A minibinder against an actinomycete NUDIX protein

The starting design was a 92-residue minibinder that laid its first strand alongside a strand of its target, a NUDIX domain-containing protein from Actinomycetes. No binding was measured; all structures and outcomes here came from a predictive model.

Target sequence: MDDPKRVRTASVLLVDVQGRLLLQLRDGKAPVGPNKWAIPGGYINPGETPEFAAQRELREETGLVATNASFGLFWHGLRTFSNALGHAEWNVYCAATQAKQEDVVLGEGAAMVFLSPPEIDQLPLVENARYFVRKFLNSAHYQRLRTHR

Starting design: MNLKGLDPEKESDREILDEIVKLMAKRATGIPLSKFEVEIEFDTNTAEALVEDENGDYKPVATVNYSKEDVDFTQEELDEINKVIERVKKKQ

Folding the sequences together gives this model.
């Protein structure tokens, strides 16, 4: 049973064959992080597992599916970011994709773009995305996923 | 205790690992289990228990590499871990 004061979130660090990450540009009316880039994801609904929620959010926001053998949990914990609503449970997954930019169907936000690490370095990320993306790009998980076939 | 059998990608095993690292933190600090938060980084197979300091910042007070380390526990600590194991079994 979840603490009613805590939100639970699920997100996916999706890596394409060129080693780029799929990131969402939040629109100017977003309640959290307007005009900043975020990892695709959202709240876990009552009754959902974090894994199901991550895959549902990815499909809804991007049209993409990440239910292949590369899908795995990268980070789990309770953490507060300055742009978050109190303490939140973060379930951050990662996966490889064969999808290309033209396969993305924008379901939320102003843009959904596969971005290279140098491009990401120049972007305003929401605080949680900045934290997780930087850890991920320096991880063995990322190196393995960028070479996944 | 041999932690190598745990798969913390599974929520039930993660609950067990959470209890283990919180008990390590209680041993190190004397602070009650309810005060700790737990983080797991799956790239490094690392679980950490953290506690809030006087400035509101969370600081790690116990760390374990659950793929490499064994942790010795007292019988009292083992009893607490076994309660969690039994609880997660009933959820399955």
């Amino acid at each position: 049973m979840d603490d009613p004061k805590r939100v639970r979130t699920a997100s996916v660090l999706l890596v394409d064959v060129q080693g780029r990450l799929l990131l969402q540009l939040r629109d100017g009316k977003a309640p959290v992080g307007p005009n900043k880039w975020a990892i695709p994801g959202g709240y876990i609904n009552p009754g959902e597992t974090p894994e199901f929620a991550a895959q549902r959010e990815l499909r809804e926001e991007t049209g993409l599916v990440a239910t292949n053998a590369s899908f795995g949990l990268f980070w789990h914990g309770l953490r507060t970011f300055s742009n978050a609503l109190g303490h939140a449970e973060w379930n951050v997954y990662c996966a490889a994709t064969q999808a290309k930019q033209e396969d993305v169907v924008l379901g939320e936000g102003a843009a959904m773009v596969f971005l290279s690490p140098p491009e990401i370095d120049q972007l305003p990320l929401v605080e949680n995305a900045r934290y997780f993306v930087r850890k991920f790009l320096n991880s063995a998980h990322y190196q393995r996923l960028r070479t996944h076939r | 205790m041999n932690l190598k059998g745990l798969d913390p990608e599974k929520e039930s095993d993660r609950e067990i690992l959470d209890e283990i690292v919180k008990l390590m933190a209680k041993r190190a600090t004397g602070i009650p289990l309810s005060k700790f938060e737990v983080e797991i980084e799956f790239d490094t197979n690392t679980a950490e228990a953290l506690v809030e300091d006087e400035n509101g910042d969370y600081k790690p007070v116990a760390t374990v590499n659950y793929s490499k380390e064994d942790v010795d526990f007292t019988q009292e600590e083992l009893d607490e871990i076994n309660k969690v194991i039994e609880r997660v079994k009933k959820k399955q």

The binder's I40 and F42 formed backbone hydrogen bonds with the target's H76 and F74, as neighboring strands of a sheet do. Its E37, E39 and E41 made salt bridges to the target's R6, R79 and K135. In the following loop, F42 rested against target residues L73 to H76, and D43 hydrogen-bonded to the target's A140 and H141. Each mutant was compared with the best design so far, the working design.

The E37V, F42A, D43E mutant looked like a far worse binder than the starting design in the prediction. The model could not place it reliably. The mutations removed a charge, stripped away an aromatic ring and lengthened a hydrogen-bonding side chain, and any of these could have mattered.

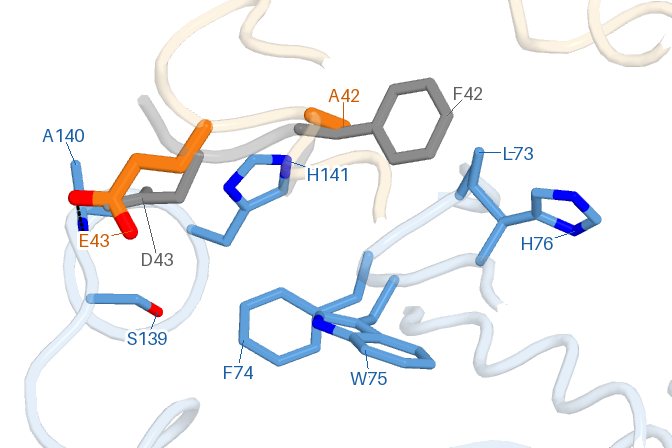
D43E and F42A near target L73 to H76 and S139 to H141, with old side chains gray, new ones orange and target residues blue. Each close-up shows one of several predicted models, with close polar atoms joined by dashes; some don't hold up in repeat predictions, and the text doesn't count them.

The binder with R14Y, I40E and F42Q was predicted to underperform the working design badly. No dependable complex emerged. R14, in the first helix, had touched the target's H76, and two hydrophobic residues along the paired edge had become polar, plausibly a poor exchange.

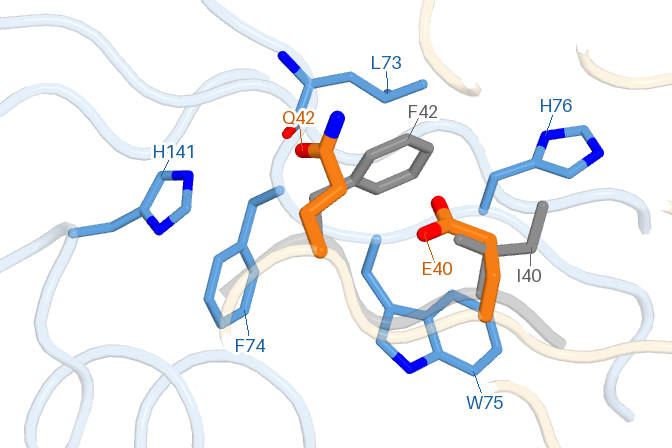
F42Q and I40E, laid onto the earlier pose, near target L73 to H76.

With R14K, E39Y and F42R in place, predicted engagement of the target was far worse. The binding mode was uncertain. Tyrosine could not replace the salt bridge to the target's R79, and arginine brought charge to a largely hydrophobic patch, though neither was tested alone.

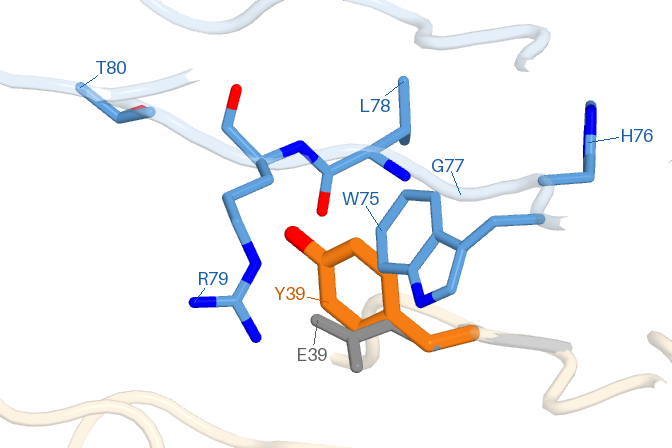
E39Y, laid onto the earlier pose, near target W75 to T80.

The R14T, I40L, D43Y mutant looked neither better nor worse in the model, and was not kept. It sat differently: L40 paired with the target's L78 instead of H76, T14 hydrogen-bonded to the target's R6, and Y43 only grazed the target's H76. New contacts apparently offset the loss of those made by D43.

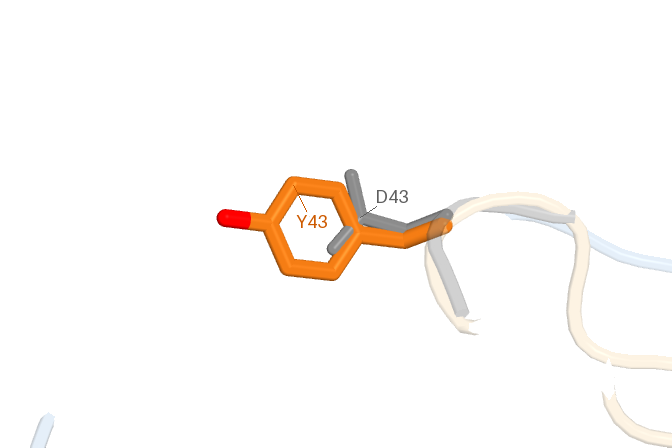
D43Y, with the old binder laid onto the new pose and no target residue near enough to draw.

The binder with E37D, E39Q and E41D was predicted to outbind the working design, and replaced it. On the first strand, D37 exchanged the salt bridge to the target's R6 for a hydrogen bond to H87. Q39 stayed against the target's W75 but lost the bridge to R79, while D41 kept the one to K135. These contacts did not readily explain the gain.

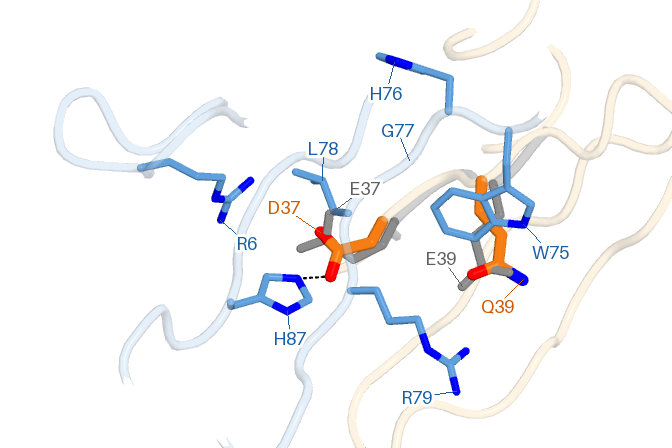
E39Q and E37D near target R6, W75, R79 and H87.

With F42L in place, the target was predicted to be engaged better, and the mutation was carried forward. Leucine retained the backbone bond to the target's F74 and the contacts with L73 to W75, giving up only H76. The binder's E9 gained a hydrogen bond to the backbone of the target's L73, and R14 also reached that residue. A smaller hydrophobic side chain may have let these neighbors settle closer.

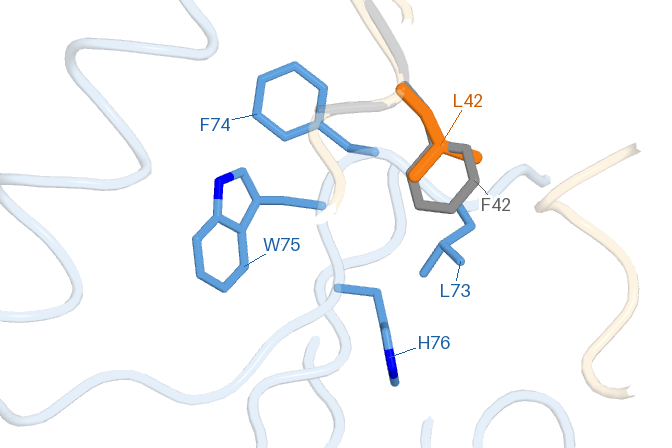
F42L against target L73, F74, W75 and H76.

The L6F, D37E, Q39E mutant looked like a better binder in the prediction and became the working design. Loop position 6 had no lasting target contact before or after. The restored E37 now formed a salt bridge with the target's R79 and hydrogen bonds with T80 and H87, while E39 bridged to R79 and hydrogen-bonded to Y131. Two long acidic side chains converging on one arginine offered a likely explanation, although a contribution from F6 could not be excluded.

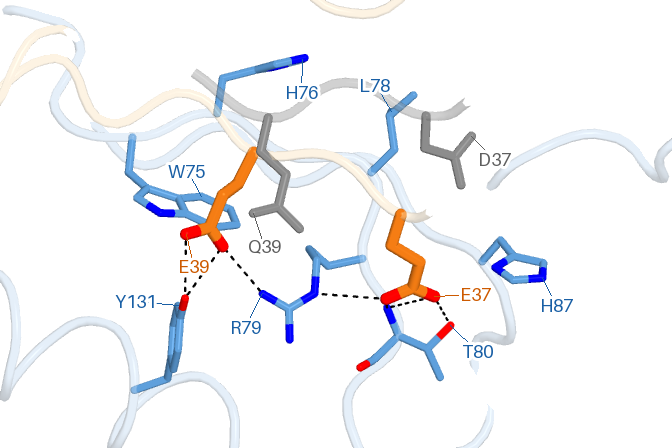
Q39E and D37E near target W75, R79, T80, H87 and Y131.

The binder with D7K, E37D and I40F was predicted to underperform the working design. Loop position 7 stayed clear of the target, and F40 kept its backbone bond while adding contact with the target's H76. D37 still bonded to the target's H87 but lost R79 and T80, and the binder's E9 left the target's L73. Aspartate had appeared in an improved mutant earlier, but here it may have been too short to preserve glutamate's newer contacts.

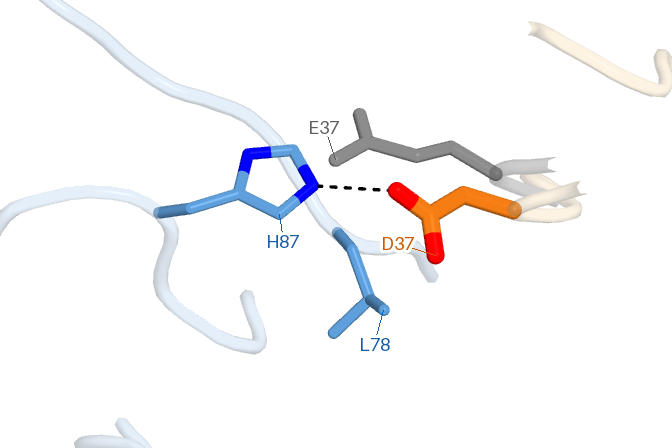
E37D near target L78 and H87, with the old binder laid onto the new pose.

With E37R in place, modelled engagement was worse. Arginine still hydrogen-bonded to the target's T80 and H87, but the salt bridge to R79 was gone. This single mutation suggested that reach and hydrogen bonding could not fully substitute for negative charge.

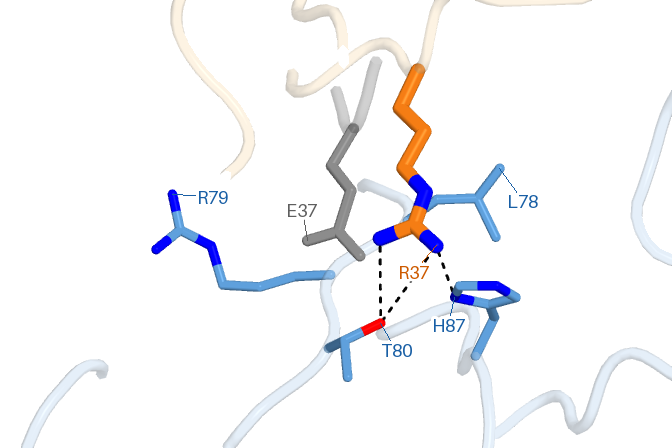
E37R near target L78, R79, T80 and H87.

The E11R, E39I, L50N mutant looked like a far worse binder in the model. It had no reliable placement. E11, in the first helix, had formed a salt bridge with the target's R8, while E39 and the second strand's L50 had both met the target's R79. Disturbing the partners of both arginines was probably costly.

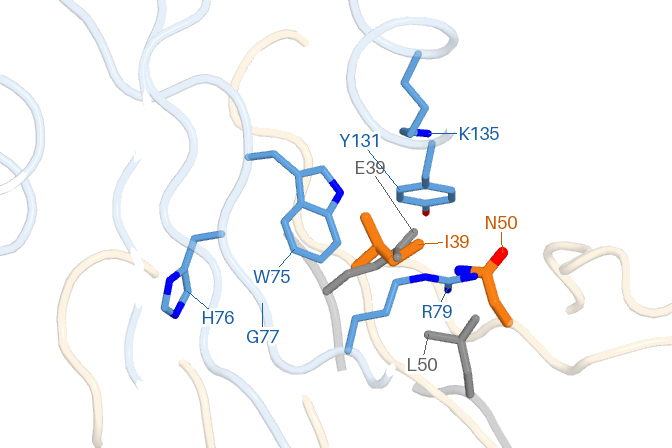
E39I and L50N near target W75, R79, Y131 and K135.

The binder with E39A was predicted to fall far short of the working design. Alanine still touched the target's W75 but could bond to neither R79 nor Y131, and the binder's E11 also lost its bridge to the target's R8. The glutamate thus seemed to steady the wider interface, even though glutamine had been tolerated in an earlier design.

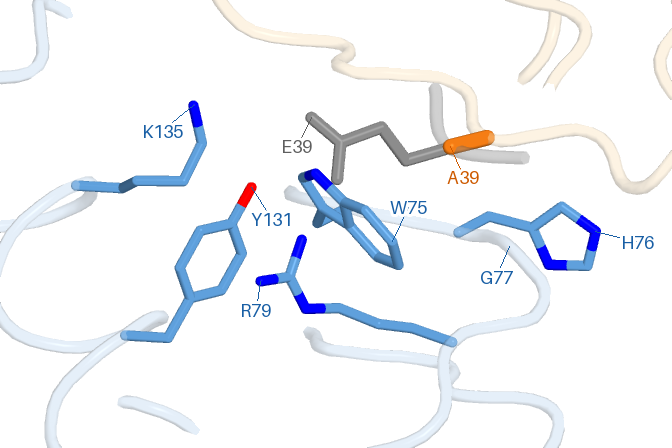
E39A near target W75, R79 and Y131.

With E9D, V38I and L42Y in place, predicted engagement was far worse. No trustworthy complex was obtained. The mutations shortened the loop residue bonded to the target's L73, enlarged the strand residue paired with L78, and put a hydroxyl-bearing ring at binder position 42. Their effects could not be separated.

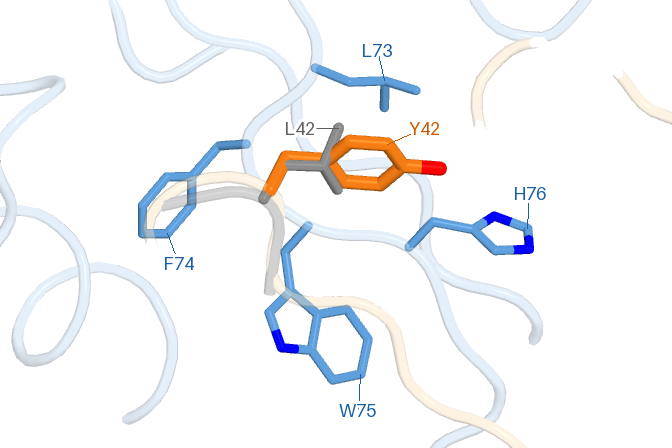
L42Y near target L73, F74, W75 and H76.

The R14Y mutant looked like a far worse binder in the prediction. Arginine had lain against the target's L73 and H76, hydrogen-bonding to the latter, whereas tyrosine met L78 and H87 in a different pose. R14 probably helped to fix the binder's position; the threonine tried earlier had also accompanied a shift, though without a predicted penalty.

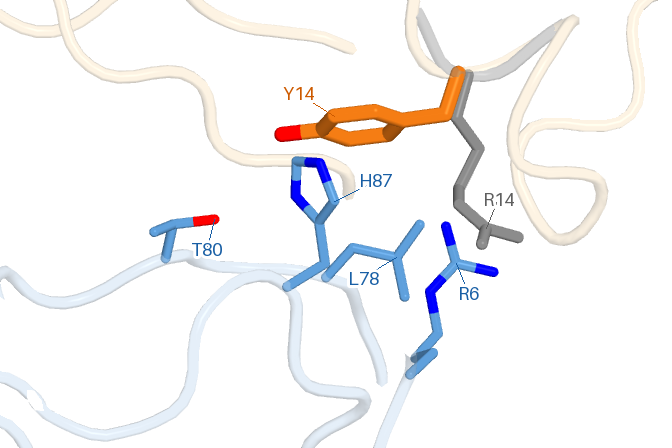
R14Y near target R6, L78, T80 and H87, with the old binder laid onto the new pose.

The binder with L50K was predicted to underperform the working design by a wide margin. Leucine had rested against the target's R79; lysine put a positive charge beside it, and the binder's E37 lost its salt bridge there. Repulsion was the likely cause.

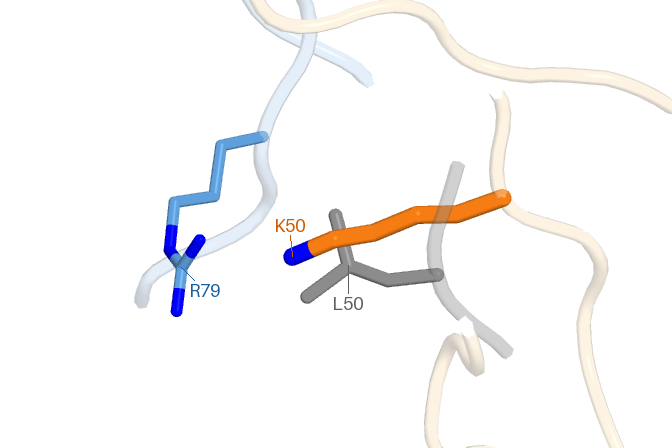
L50K beside target R79.

With E37P, D41Q and D43F in place, the target was engaged far worse in the model. The binder found no convincing position. Proline, ill suited to strands, removed the acid serving the target's R79, and phenylalanine could not make the side-chain hydrogen bonds of D43. D41 had by then only brushed the target, so it was a less obvious suspect.

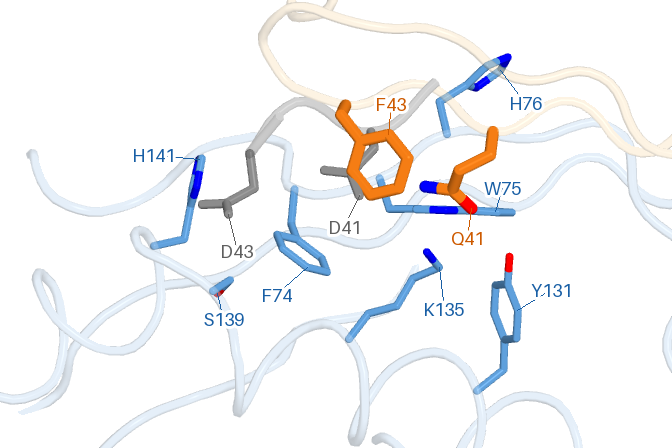
D43F and D41Q, laid onto the earlier pose, near target F74, K135, S139 and H141.

The E11D, V38F, L50Q mutant looked like a far worse binder in the prediction. Its placement remained unresolved. A shorter acid facing the target's R8, a bulky ring by L78 and a polar neighbor for R79 were all possible causes.

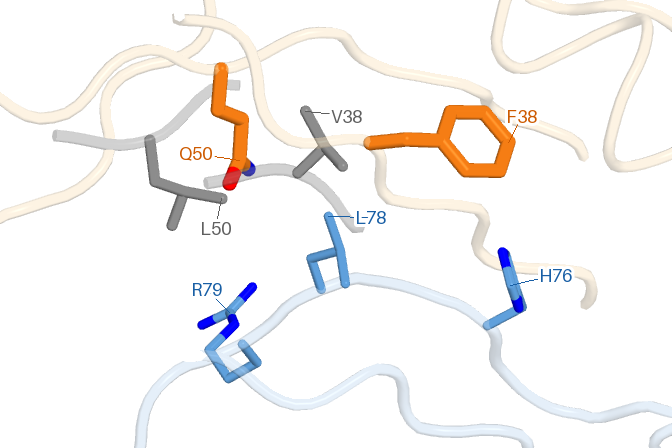
V38F and L50Q near target H76, L78 and R79.

The binder with E9K, D18E and V38A was predicted to underperform the working design severely. E18, in the first helix, gained a hydrogen bond to the target's H76. However, K9 lost hold of the target's L73, A38 kept only its backbone bond to L78, and E37 lost its bridge to R79. The new bond apparently could not compensate.

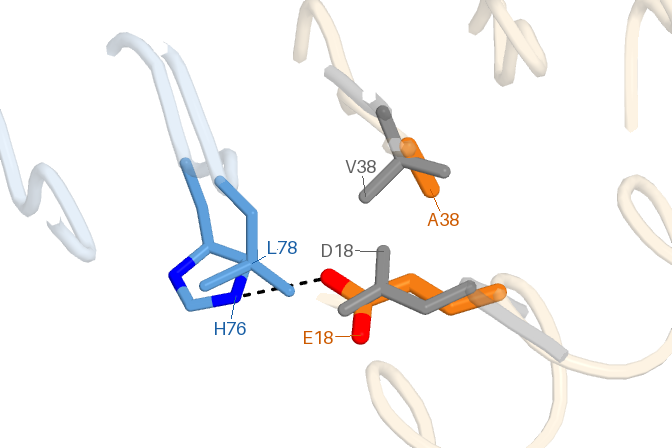
V38A and D18E near target H76 and L78.

The best design overall was therefore the one reached with L6F, D37E and Q39E. It differed from the start only by L6F, E41D and F42L, yet was predicted to bind far better, with a confidently modelled interface.

Final design: MNLKGFDPEKESDREILDEIVKLMAKRATGIPLSKFEVEIDLDTNTAEALVEDENGDYKPVATVNYSKEDVDFTQEELDEINKVIERVKKKQ

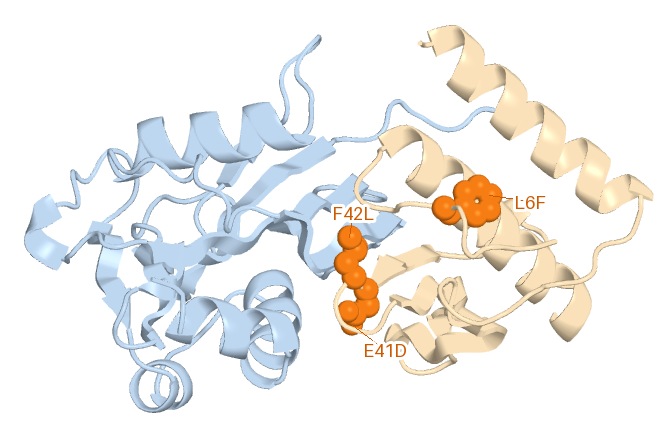
The final complex, with the target pale blue, the binder pale orange and side chains that differ from the start as orange spheres.

The predictions favored a binder that paired its backbone, through positions 38, 40 and 42, with the target's L78, H76 and F74. They favored surrounding the target's R79 with glutamates at binder positions 37 and 39 and leucine at 50. Leucine was preferred to phenylalanine at 42, and arginine to tyrosine at 14. The binder's E9, E11, V38 and D43 supplied further contacts, but were changed only in combination, so the case for them was weaker. The clearest things to avoid were positive charge beside the target's R79 and trimming the binder's E39 to alanine; on less direct evidence, so were tiny or polar side chains at binder position 42.